How does a small protein grip an exposed β-strand edge surrounded by charged, polar and nonpolar side chains? The backbone offers hydrogen bonds, but a partner must also accommodate everything around them. This is the problem posed by a DUF402 domain-containing protein from Streptomycetaceae, the target of a 75-residue minibinder. However believable, the structures and binding outcomes here are computed, not measured.

Target sequence: MPSSDAPRWLRPLGPGVRTLPAGEWWDAVRVPLATGLSILEHLGPRTGAVIEDGYGGSGILYWLVPPGEAVDWHLPPAQILGPGSHVAIPPRHRTYAPGLHWRVPPTRTRHWTDPAGLHAALRATLS

Starting binder: GHLDINFDLRGAPSAKARAKLLRKFIAIVQFLLKRKKKGASVIVRLNEKEVKKTKEGRKLFEKLQRLVSELMKQQ

Computed backbone of the complex, before any changes:
């Protein structure tokens, strides 16, 4: 089943990087790369889509979650990006380093990470 | 290292002040593009209704978005 592998909000963007508003299709959870790699290891195959913005061994990972589900999270250094924030989104086919890319590409049905799972992974990694 | 930039417009007291901030942020991104800065991550925070109330605000925001996308693409 090759059709509609990308979520609808990603398909119209074309081949370039686009800045999109958080709060409509997703909120984003933004963490430093080292922390994020530990979170990714904890989640394993349960993760949803992950954006990486990395250079020279450092950088940022972003997880996408359903809008509003992480609004009350207080887990520094994680930043919760909801309504009002605008995030640079890589094109759907940009899937490898360096720079802004999908470390874990989204599909139409699997682009969010389960909020409870992500929260638990954050707590386990940050403690 | 990786440069983390947060452009926040939510505190601007007027449309004129927001436009001034948008122009400042645009200049910063243009500077980074001229320097071919790699490893920069940019977040923009704003109230879209307030920014889009004026044609100038809308145009400046669209320009900022294009420049940020260009900066993030060149990585």
């Amino acid at each position: 089943m090759p059709s509609s592998d990308a979520p609808r909000w990603l398909r119209p963007l074309g081949p370039g990087v686009r800045t999109l508003p958080a709060g409509e299709w997703w909120d984003a959870v933004r963490v430093p790369l080292a922390t994020g790699l530990s979170i990714l290891e904890h989640l394993g195959p349960r993760t949803g889509a992950v954006i990486e913005d990395g250079y020279g061994g450092s950088g940022i990972l972003y997880w996408l979650v359903p809008p509003g589900e992480a609004v009350d999270w207080h887990l520094p250094p994680a930043q919760i990006l909801g309504p009002g924030s605008h995030v640079a989104i890589p094109p759907r086919h940009r899937t490898y380093a360096p720079g802004l890319h999908w470390r874990v590409p989204p599909t139409r049905t699997r682009h969010w990470t389960d909020p409870a799972g992500l929260h638990a992974a954050l707590r386990a990694t940050l403690s | 290292g990786h440069l983390d930039i947060n452009f926040d417009l939510r505190g601007a007291p007027s449309a004129k002040a927001r436009a001034k901030l948008l122009r400042k942020f645009i200049a910063i991104v243009q500077f980074l593009l001229k320097r071919k800065k790699k490893g920069a991550s940019v977040i923009v925070r704003l109230n879209e209704k307030e920014v889009k109330k004026t044609k100038e605000g809308r145009k400046l925001f669209e320009k900022l978005q294009r420049l940020v996308s260009e900066l993030m693409k060149q990585q």

The binder's second strand pairs with the target's edge, and its third helix lies alongside. Each variant is compared with the baseline, meaning the best design so far.

## Variant 1: position 43

If p.Ile43Val is applied to the binder, predicted binding stays flat. On the second strand, valine rests against target Arg30 and Leu81 just as isoleucine does, so the extra carbon appears dispensable. Ile43 stays.

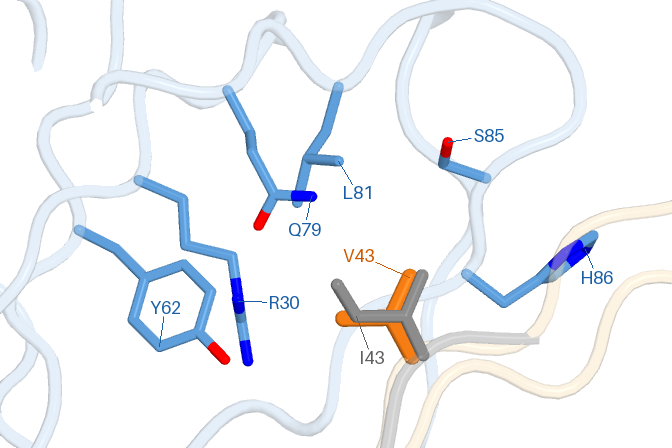
Substitution p.Ile43Val, with the old side chain gray, the new one orange, and target residues including Arg30 and Leu81 blue. In every panel, a dashed line is a polar contact in that particular model; the text counts only contacts that most of the models share.

## Variant 2: position 2

Binding-wise, the p.His2Ser variant is predicted to be impaired. This loop histidine hydrogen-bonds to the backbone of target Asp53 and lies against Asp53, Gly54, Ser58 and Gly59. The serine variant cannot be placed reliably on the target; perhaps serine is too small to cover this patch. His2 stays.

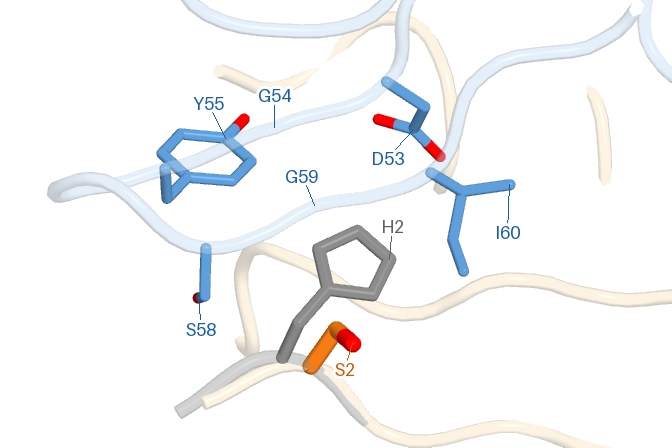
Substitution p.His2Ser beside target Asp53, Gly54, Ser58 and Gly59.

## Variant 3: position 48

If p.Glu48Pro is made, binding is expected to be poorer. Glu48, in the second helix, touches and hydrogen-bonds to target His86. No dependable bound arrangement emerges with proline, which lacks a polar side chain and may distort the local backbone. The substitution is dropped.

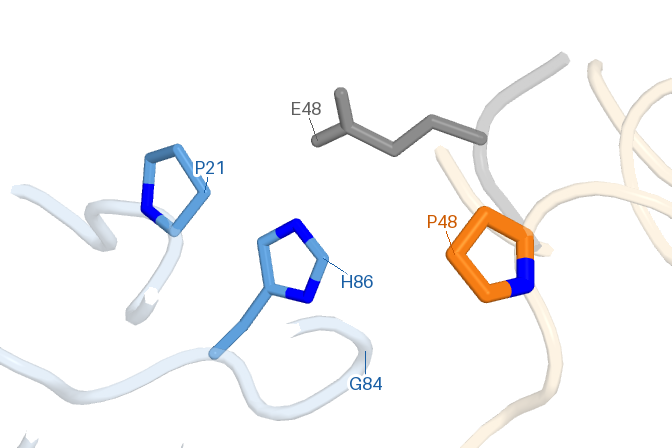
Substitution p.Glu48Pro with target Pro21, Gly84 and His86.

## Variant 4: position 73

Against the baseline, p.Lys73Asp gives far stronger predicted binding. Either residue, on the third helix, contacts target Val17. Lysine hydrogen-bonds to target Arg94 through its backbone, whereas aspartate forms a salt bridge with it. Removing a positive charge beside arginine plausibly helps, and the new ion pair may contribute. Asp73 joins the baseline.

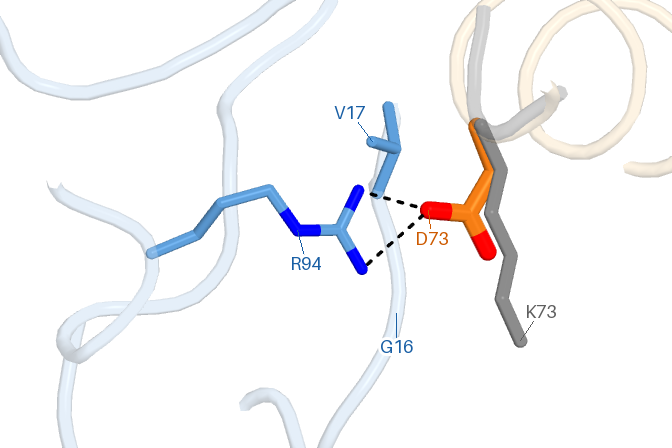
Substitution p.Lys73Asp near target Val17 and Arg94.

## Variant 5: position 65

Of the baseline and the p.Gln65Leu variant, the better predicted binder is the variant. This third-helix position trades a hydrogen bond to target Thr19 for packing against Thr19 and His86, while binder Val44 gains a backbone hydrogen bond to His86. A medium-sized nonpolar group probably fits here and is easier to strip of water than an amide. Leu65 is kept.

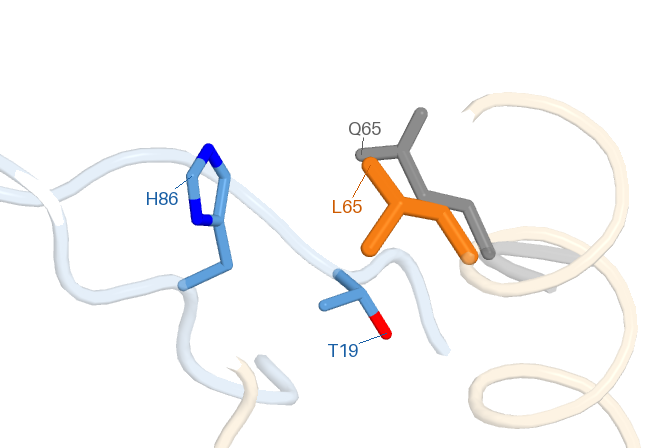
Substitution p.Gln65Leu with target Thr19 and His86.

## Variant 6: position 45

All told, the p.Arg45Leu variant is predicted to bind more weakly. Arginine on the second strand leans on target Ser85, while leucine only grazes Gly84 and Ser85. Leucine's shape may suit this strand position poorly, though the contacts do not settle the cause. Arg45 stays.

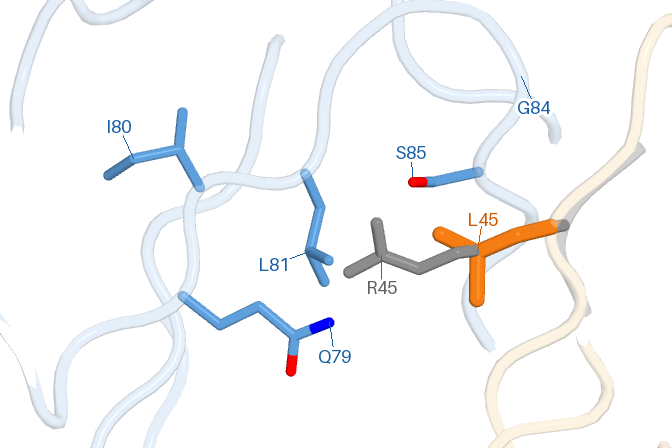
Substitution p.Arg45Leu near target Leu81, Gly84 and Ser85.

## Variant 7: positions 48 and 65

If p.Glu48Met and p.Leu65Asp are applied together, predicted binding falls sharply. Met48 only skims target His86, as Glu48 does in this baseline. Asp65 hydrogen-bonds to target Thr19 but gives up leucine's packing, and binder Val44 loses its added bond to His86. A charge in leucine's place is the likelier culprit, but the effects are not separated. Neither substitution is kept.

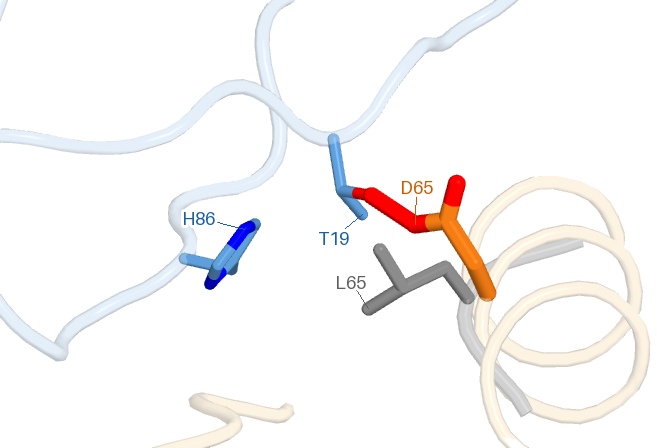
Substitution p.Leu65Asp beside target Thr19 and His86.

## Variant 8: position 46

In predicted binding, the p.Leu46Ala variant is improved. This loop residue keeps its backbone hydrogen bond to target Gly84 but stops pressing on His86. Elsewhere, binder Ser69 gains contact with target Val17, while binder His2 and Arg45 lose packing against Asp53 and Ser85, respectively. A small side chain may let the backbones settle together more comfortably. Ala46 enters the baseline.

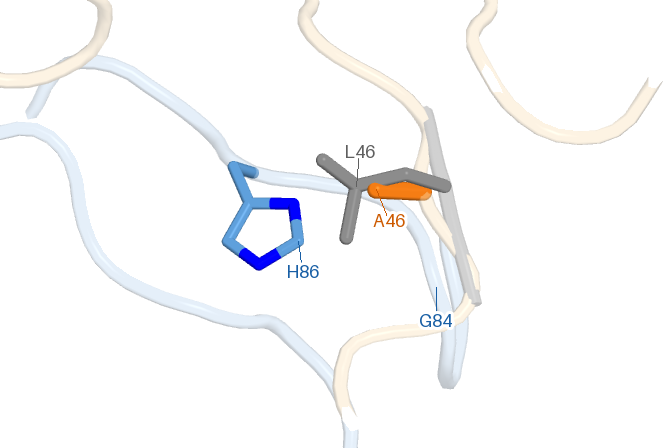
Substitution p.Leu46Ala with target Gly84 and His86.

## Variant 9: positions 73 and 75

If p.Asp73Ala and p.Gln75Met are made, binding is expected to be comparable. Ala73 still touches target Val17, but a backbone hydrogen bond replaces the salt bridge to Arg94. The binder's terminal residue 75 shifts from target Gly99 to Arg94. Either avoiding lysine at 73 matters more than the salt bridge, or methionine compensates for its loss. The baseline stands.

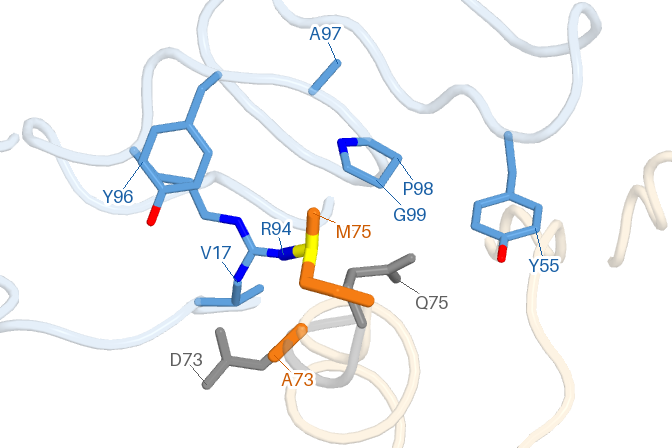
Substitutions p.Asp73Ala and p.Gln75Met near target Val17, Arg94 and Gly99.

## Variant 10: position 45

Against the baseline, p.Arg45Ile is computed to be equivalent. Arginine now makes only glancing contacts, and isoleucine likewise just brushes target Gly84 and Ser85. Its β-branching may suit a strand better than leucine does, although the two are judged against different baselines. Arg45 remains.

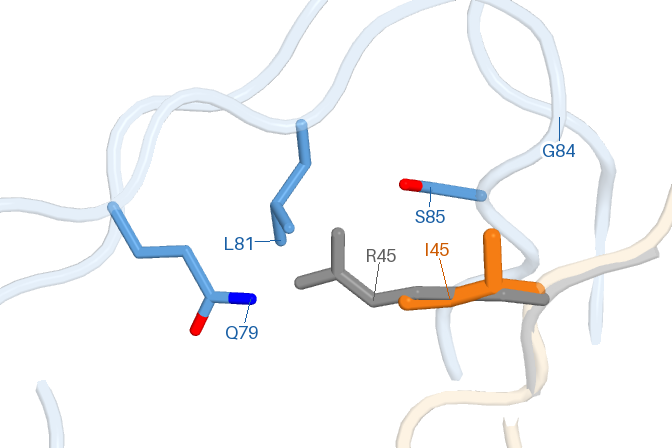
Substitution p.Arg45Ile with target Gln79, Leu81, Gly84 and Ser85.

## Variant 11: position 75

Of the baseline and the p.Gln75Asn variant, neither is predicted to bind better. Glutamine rests on target Gly99, while the shorter asparagine skims Asp53, Pro98, Gly99 and Leu100. A probably mobile chain end may have little to lose. Gln75 stays.

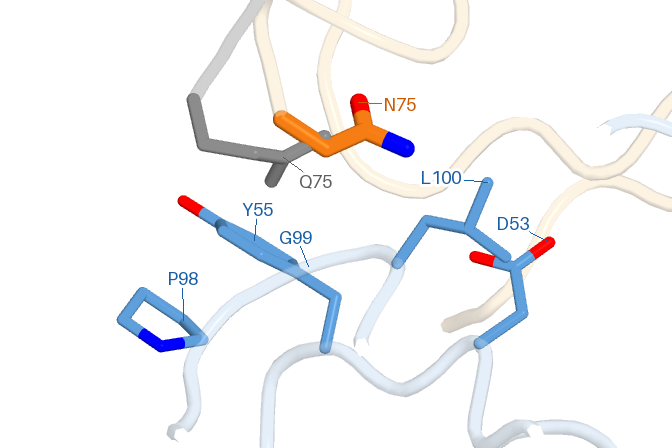
Substitution p.Gln75Asn near target Asp53, Pro98, Gly99 and Leu100.

## Variant 12: positions 2 and 48

All told, the variant with p.His2Met and p.Glu48Asp is predicted to bind more strongly. Met2 gives up histidine's hydrogen bond to target Asp53, but spreads over Asp53, Gly54, Tyr55 and Ser58, with a backbone hydrogen bond to Ser58. Asp48 retains the hydrogen bond to target His86 without glutamate's packing. Binder Ser41 loses a bond to Asp53, and binder Met72 leaves target Leu100. Flexible methionine may fit its patch better, but neither substitution can be credited alone. Both are carried forward.

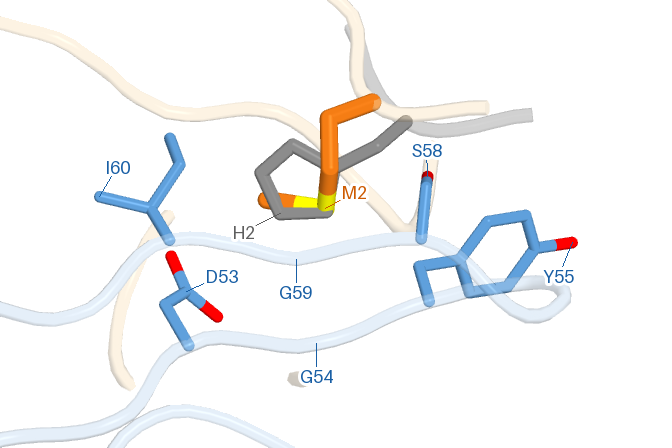
Substitution p.His2Met beside target Asp53, Gly54, Tyr55 and Ser58.

## Variant 13: position 65

If p.Leu65Phe is applied, predicted binding goes down. Phenylalanine still contacts target Thr19 and His86, but binder Phe61, a helical turn away, loses its hold on His86. The larger ring may crowd its neighbour, suggesting that size matters alongside hydrophobicity. Leu65 stays.

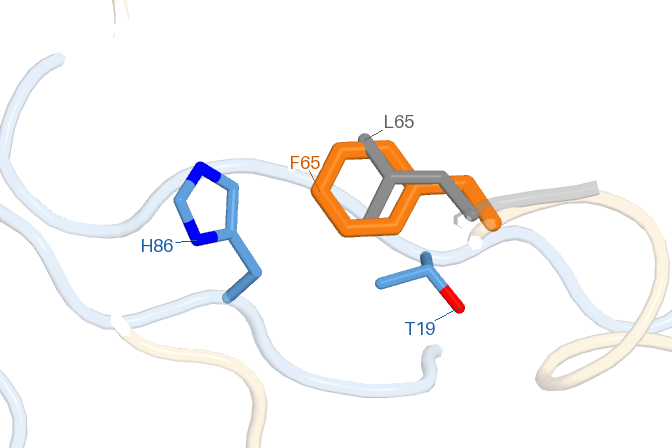
Substitution p.Leu65Phe with target Thr19 and His86.

## Variant 14: position 46

Binding-wise, the p.Ala46Gln variant is modelled as impaired. The backbone bond to target Gly84 survives, glutamine reaches His86, and binder Arg45 regains contact with target Ser85. However, binder Val44 loses its added hydrogen bond to His86, and binder Asp48 loses its bond too. As with leucine, bulk here seems to cost more than it supplies. Ala46 remains.

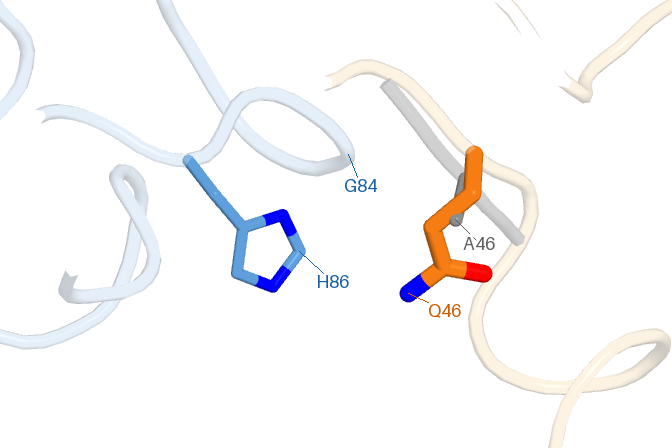
Substitution p.Ala46Gln beside target Gly84 and His86.

## Variant 15: position 75

If p.Gln75Ile is made, binding is expected to be similar. Isoleucine settles against target Pro98, which glutamine only brushes in this baseline. Nonpolar contact at the chain end apparently adds little, and Gln75 stays.

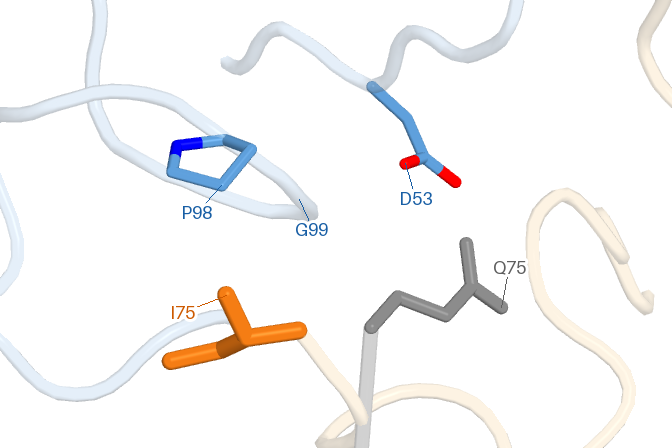
Substitution p.Gln75Ile near target Asp53, Pro98 and Gly99.

## Variant 16: position 42

Compared with the baseline, p.Val42Ala gives equivalent predicted binding. This second-strand valine hardly reaches target His86, and alanine makes no lasting contact. Binder Met72 regains target Leu100 while binder Ile43 loses Leu81, shifts that may cancel. Val42 is retained.

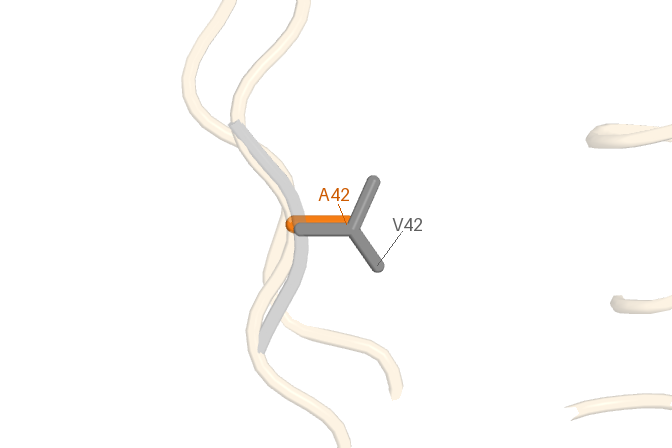
Substitution p.Val42Ala, with no target residue near enough to be drawn.

## Variant 17: position 75

Between the baseline and the p.Gln75Lys variant, the predictions favor neither. Lysine replaces glutamine's faint contacts with a salt bridge to target Asp53 and packing against Gly99. The ion pair may barely repay the cost of shedding water and ordering a chain end. The baseline is unchanged.

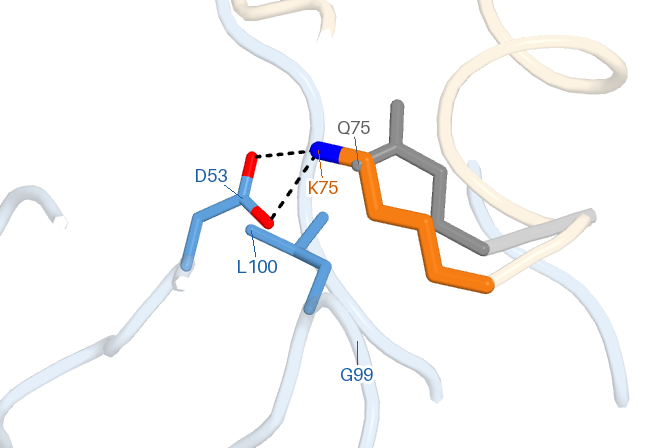
Substitution p.Gln75Lys with target Asp53, Gly99 and Leu100.

## What the target asks of a binder

The best design overall is variant 12, which carries p.His2Met, p.Leu46Ala, p.Glu48Asp, p.Gln65Leu and p.Lys73Asp. Its interface is modelled with confidence, and its predicted binding is far better than the starting binder's.

Its sequence: GMLDINFDLRGAPSAKARAKLLRKFIAIVQFLLKRKKKGASVIVRANDKEVKKTKEGRKLFEKLLRLVSELMDQQ

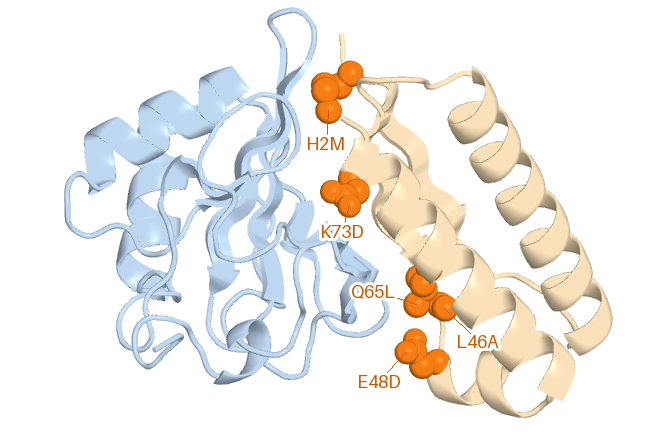
The whole complex, with the target pale blue, the binder pale orange, and side chains that differ from the start as orange spheres.

The predictions favor backbone pairing from binder Val44 and Ala46 to target His86 and Gly84. Around His86, they prefer a small residue at binder position 46, leucine at 65 beside Phe61, and an acidic hydrogen-bonding residue at 48. Aspartate suits position 73 near target Arg94, though its salt bridge may be dispensable. Methionine at 2, tested only together with Asp48, covers the target's Asp53 to Ser58 patch.

Other binder contacts persist without being tested: Asp4 and Ser41 with target Arg30, Lys38 with Tyr55, Ser69 with Thr19, and Met72 with Ala88. Binder positions 42, 43 and 75 tolerate the substitutions tried, and 45 accepts isoleucine.

The predictions argue against serine at binder position 2, leucine at 45, bulk at 46, proline at 48 and lysine at 73. At 65, they disfavor glutamine, phenylalanine and probably a negative charge.